The starting design was a 118-residue nanobody against a putative Fis-like DNA-binding protein from Sutterellaceae.

Target sequence: MTEAEKKQGDNEQDELARLVVSRVEDYVRDLDGVDGLPIHGMIVSAVERPLFRWAMNKAGQNQKLAAKILGINRNTLHKKLREQGFWNAP

Starting nanobody: QVQLQESGGGLVQPGGSLRLSCAASGSTIPPYFMGWYRQVPGKERELVATIDLDGRTTFADSARGRFTISRGNAKNTVYLQMNNLKPEDTAVYYCWSWIPTGSSGFTWGQGTQVTVSS

All structures and outcomes here were predicted, and no affinity was measured. Numbering is sequential along each chain, not an antibody scheme.

The binder's CDR3 and nearby framework lay across target Y27, L31 and M42. CDR1 covered target P38 and G41 and reached R49, while CDR2 sat beside target E83.

## Round 1

The substitutions were D to N at position 54, W to V at 98 and S to L at 104. D54 had adjoined target E83, W98 had rested on target Y27 and M42, and S104 had hydrogen-bonded to target D30.

The trio was predicted to make the binder far less potent than the baseline. No reliable pose emerged; lost aromatic surface or the lost hydrogen bond may have contributed.

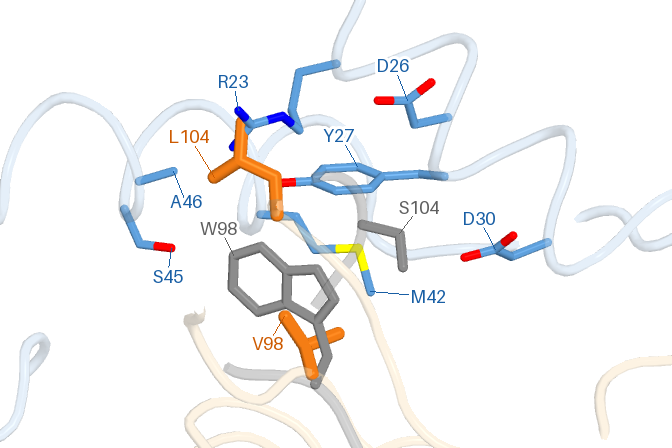
Binder S104L and W98V laid onto the earlier pose near target Y27, D30 and M42, with old side chains gray, new ones orange and target residues blue. In every panel, a dashed line is a polar contact in that particular model; the text goes by what most predictions agree on, which may be fewer bonds.

## Round 2

F went to I at position 33, S to Y at 103 and F to V at 106. F33 had covered target P38, G41 and M42, S103 had grazed target R23, D26 and Y27, and F106 had met target Y27, L31, L37 and M42.

The short version: likely worse binding. The placement was uncertain, perhaps because smaller branched side chains could not replace two rings.

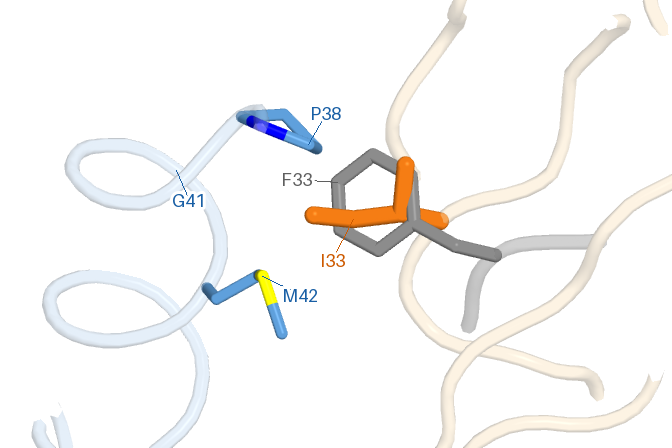
Binder F33I near target P38, G41 and M42.

## Round 3

D went to S at position 54, where the aspartate had pressed against target E83.

With serine in place, the model appeared to outbind the baseline, and replaced it. S54 only brushed E83, so relief of repulsion between two acids was the likely reason.

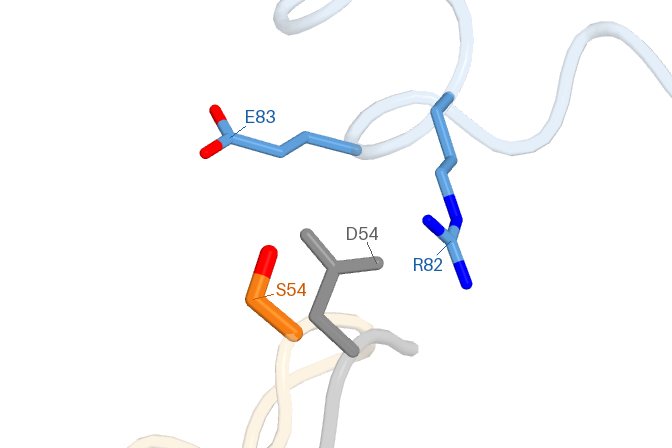
Binder D54S near target R82 and E83.

## Round 4

The substitutions were T to W at position 28, F to L at 33, S to D at 54 and R to Y at 56. T28 had lacked steady contact, F33 had covered target P38, G41 and M42, S54 had brushed target E83, and R56 had salt-bridged to it.

Predicted binding fell sharply, with no dependable pose. Restoring the acid while removing the salt bridge and a ring offered several possible causes.

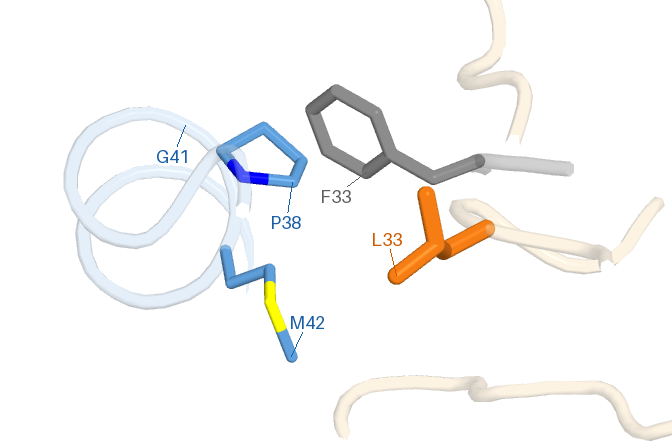
Binder F33L near target P38, G41 and M42.

## Round 5

Y went to L at position 32, L to W at 53 and R to Y at 56. Y32 had touched target S45 and hydrogen-bonded to R49 and the Q84 backbone. L53 had skimmed target E83 to G85, and R56 had paired with E83.

This was a predicted downgrade. L32 kept only packing on target Q84, and Y56 lost steady contact. W53 met target E83 and G85 and bonded to the R82 backbone, apparently without offsetting the lost polar contacts.

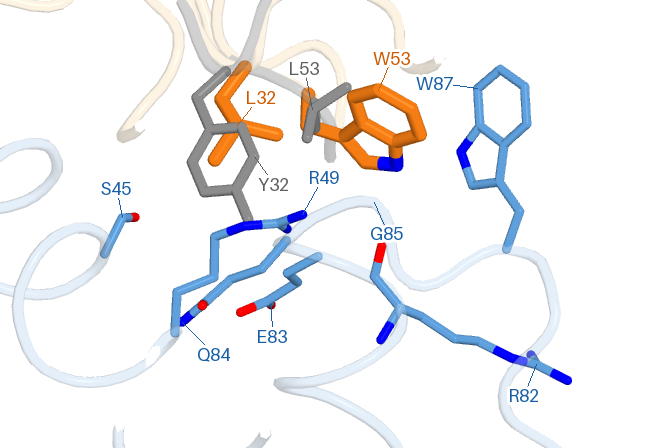
Binder Y32L and L53W near target S45, R49, E83 and Q84.

## Round 6

F went to Y at position 33, S to E at 54, I to L at 99 and S to P at 103. F33 had covered target P38, G41 and M42, S54 had brushed target E83, I99 had lacked steady contact, and the S103 backbone had bonded to target R23.

Basically, the set left predicted binding about level, and the baseline stayed. Contacts changed little, although E54 leaned on target E83; an acid there was evidently tolerable in this combination.

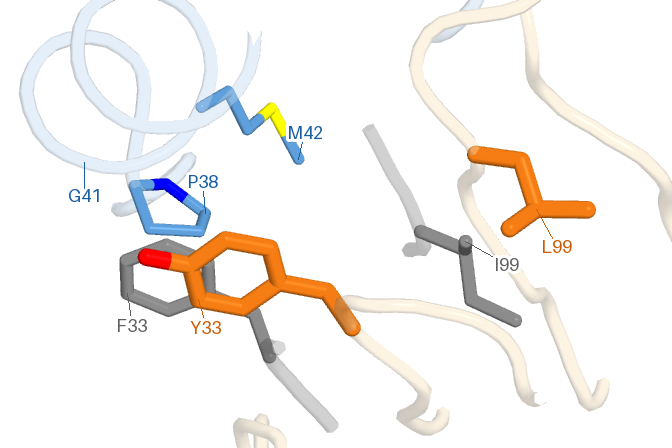
Binder F33Y and I99L, with target P38, G41 and M42.

## Round 7

I went to R at position 29, T to L at 50 and L to A at 53. The old residues had only grazed the target: I29 at R49, T50 at G36 and P38, and L53 at E83 to G85.

These were predicted to make the binder far more potent, and became the baseline. R29 lay against target R49 despite their like charges, L50 against P38 and A53 against E83. The pose shifted: binder Y32 traded target R49 and Q84 for E83, while framework Y37 gained target V34 and a hydrogen bond to the G36 backbone. Closer seating may explain the gain, but no substitution was isolated.

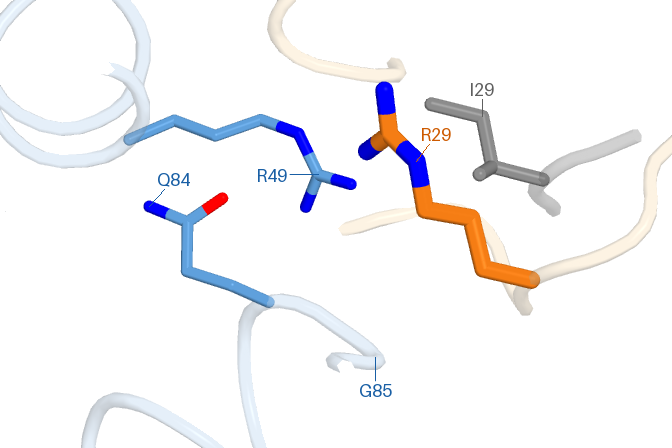
Binder I29R near target R49, Q84 and G85.

## Round 8

S went to E at position 54, W to F at 98 and S to P at 103. S54 had brushed target K79 and E83, and S103 the target helix around Y27. W98 had rested on target Y27 and M42 and hydrogen-bonded to S45.

In short, binding was likely worse. F98 kept the packing but, lacking the indole NH, lost the bond. E54 salt-bridged to target K79 yet sat near E83, a possible further cost. Binder R45 also lost a backbone bond to target G33.

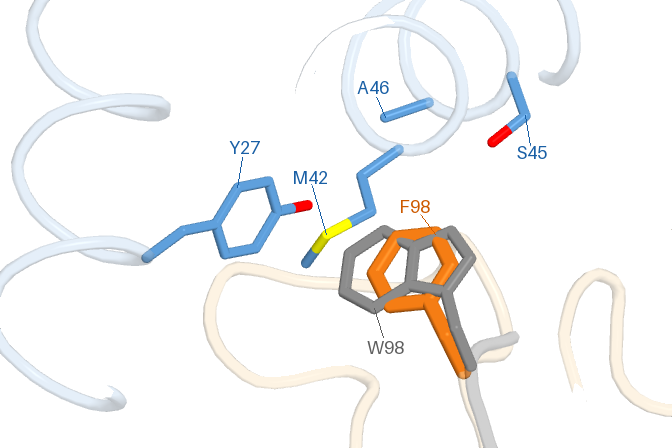
Binder W98F near target Y27, M42 and S45.

## Round 9

The substitutions were T to N at position 28, L to S at 50, G to M at 102 and F to L at 106. T28 had lacked steady contact, L50 had met target P38, G102 had grazed target R23, and F106 had covered target D30 and L31.

The modelled variant appeared to underperform the baseline. M102 reached target A46 and L106 moved to Y27 and M42. S50 lost contact and binder Y37 let go of target V34 and G36, suggesting a looser hold on that loop.

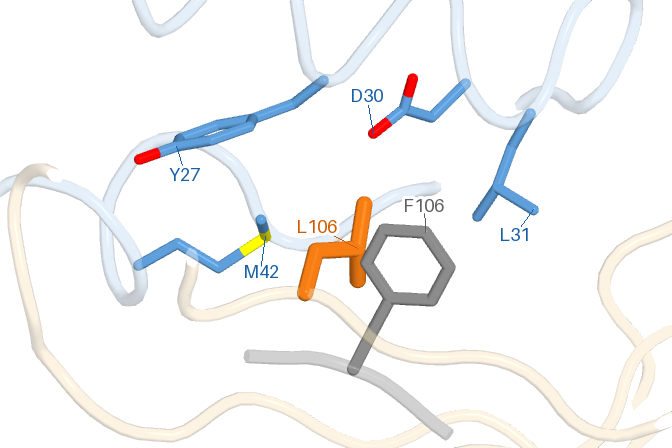
Binder F106L near target Y27, D30, L31 and M42.

## Round 10

L went to F at position 50, S to G at 54 and R to H at 56. L50 had met target P38, S54 had brushed target K79 and E83, and R56 had been near K79.

Computed binding dropped steeply. F50 still met target P38, while G54 and H56 made only glancing contacts. These small differences did not explain the loss.

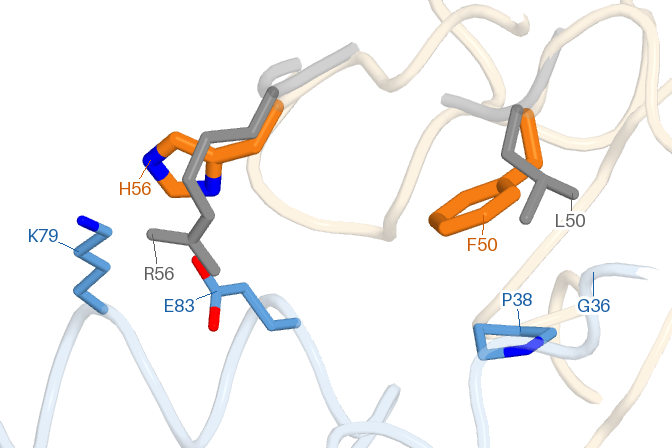
Binder L50F and R56H near target P38, K79 and E83.

## Round 11

A went to W at position 53, where alanine had sat against target E83.

This was a large predicted downgrade. W53 touched target R82, E83, G85 and N88 and bonded to the R82 backbone, but binder P100 left target S45. The bulky ring probably disturbed the seating despite its added contacts.

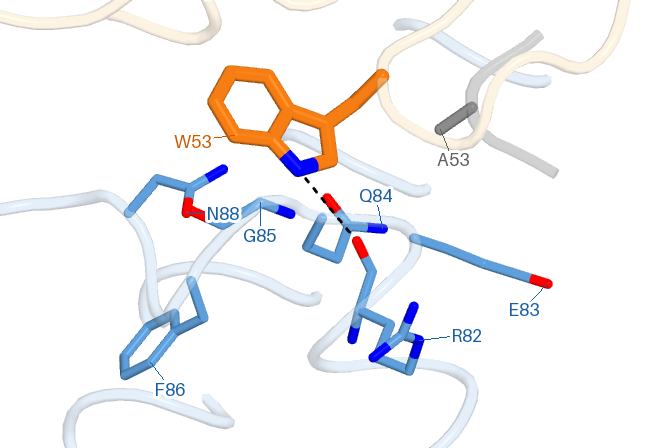
Binder A53W near target R82, E83, G85 and N88.

## Round 12

W went to F at position 96, where tryptophan had lain on target P38 and M42.

Basically, this pushed predicted binding far downward. F96 lost both partners and merely skimmed target L31, and binder Y32 left target E83. The smaller ring probably could not span this hydrophobic patch.

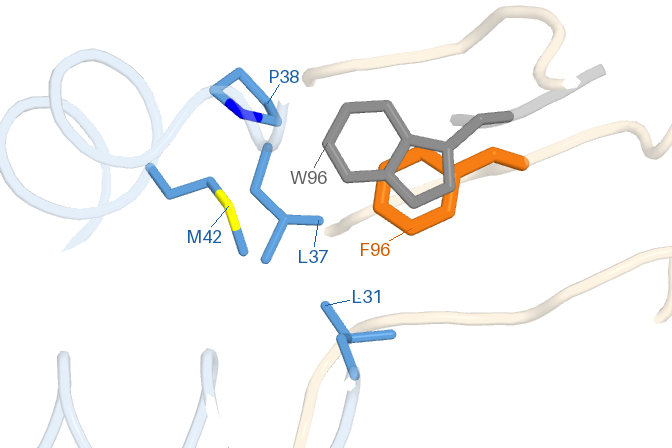
Binder W96F near target L31, P38 and M42.

## Round 13

F went to Y at position 33, T to G at 101, G to P at 105 and F to W at 106. F33 had covered target P38, G41 and M42, T101 had grazed target R23, G105 had lacked steady contact, and F106 had met target D30 and L31.

The set was predicted to make the binder more potent, and became the baseline. Y33 kept target P38 and G41, W106 kept D30 and L31, and binder W96 gained target L37. G101 and P105 made no steady contact but may have reshaped CDR3; credit could not be divided.

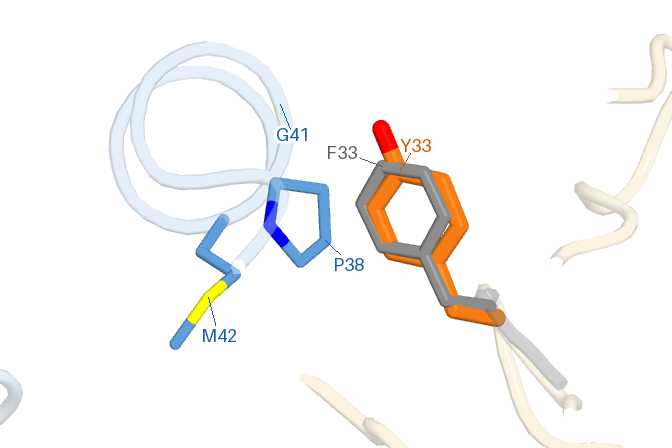
Binder F33Y near target P38, G41 and M42.

## Round 14

Y went to L at position 33, W to L at 96 and W to F at 106. Y33 had covered target P38 and G41, W96 had spanned target L37, P38 and M42, and W106 had met target D30 and L31.

The short version: likely far worse binding. The pose shifted, leaving L33 on target P38 alone and L96 on L31. F106 spread onto target Y27, L37 and M42, but binder Y37 lost its target G36 bond. Shrinking three side chains probably undid the fit.

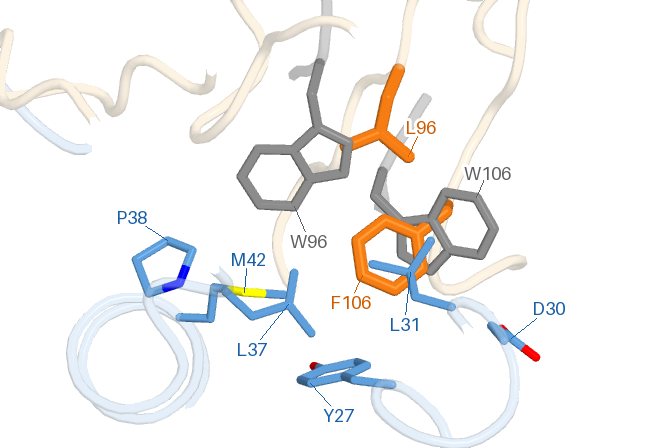
Binder W106F and W96L near target L31, L37, P38 and M42.

## Round 15

Y went to R at position 33, where the ring had covered target P38 and G41.

The variant appeared to fall far short of the baseline, and the prediction gave no trustworthy pose. A flexible, charged side chain probably suited this nonpolar surface poorly.

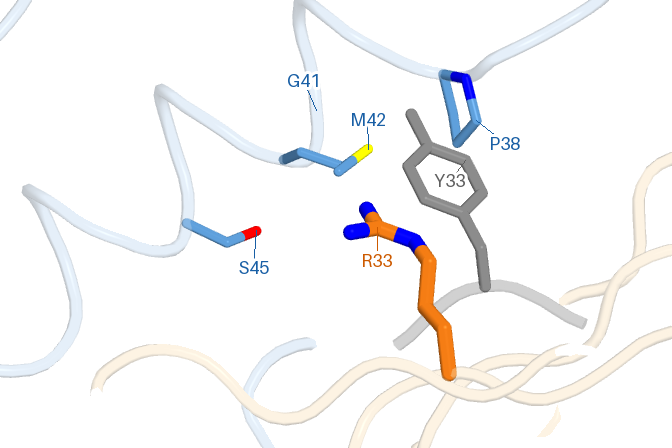
Binder Y33R near target P38, G41 and M42.

## Round 16

R went to L at position 29, L to W at 50 and G to H at 101. R29 had lain against target R49, L50 had met target P38, and G101 had lacked steady contact.

Predicted binding fell heavily. L29 and W50 kept those partners, and H101 grazed target R49 and R53. Crowding at 50 was possible, but the contacts gave no clear cause.

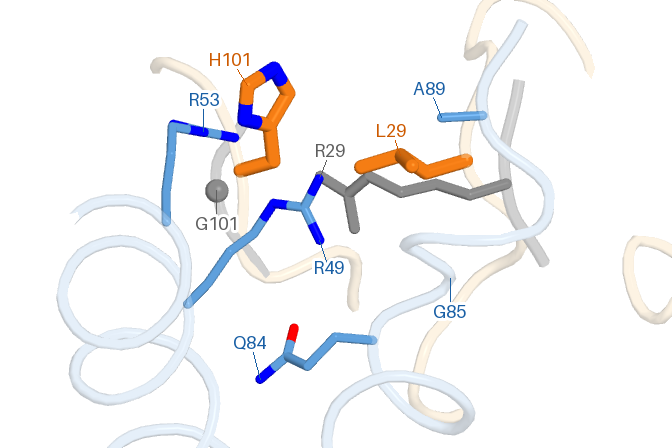
Binder R29L and G101H near target R49 and R53.

## What the predictions favor

The best design came from round 13 and carried I29R, F33Y, T50L, L53A, D54S, T101G, G105P and F106W. It had a confidently modelled interface and was predicted to bind far better than the start.

Final nanobody: QVQLQESGGGLVQPGGSLRLSCAASGSTRPPYYMGWYRQVPGKERELVALIDASGRTTFADSARGRFTISRGNAKNTVYLQMNNLKPEDTAVYYCWSWIPGGSSPWTWGQGTQVTVSS

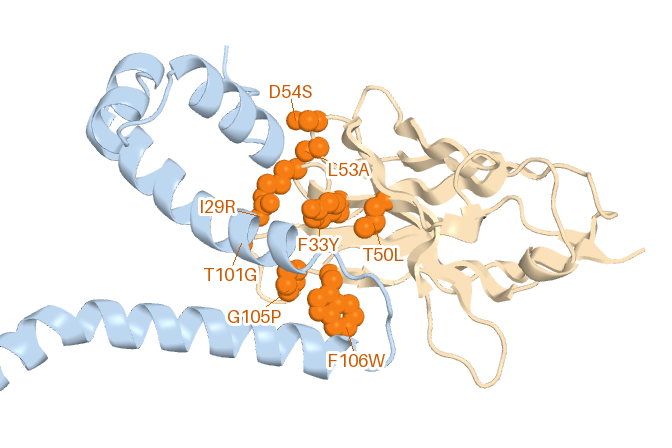
The final complex, with the target pale blue, the binder pale orange and side chains differing from the start as orange spheres.

The predictions favor aromatic cover for the target's hydrophobic patch: binder W96 on L37, P38 and M42, F or Y at 33 on P38 and G41, W98 on Y27 and M42 with a bond to S45, and W106 and W108 on L31. Binder framework Y37, R45 and L47 held the target's G33 to G36 loop through packing and backbone hydrogen bonds.

Near target E83, they favor a small residue at binder position 53, serine over aspartate at 54, and R56 for a salt bridge. Binder R29, Y32 and L50 belonged to the favored design but were never tested alone.

The clearest things to avoid, each a large predicted loss by itself, were shrinking W96 to phenylalanine, arginine at 33 and tryptophan at 53.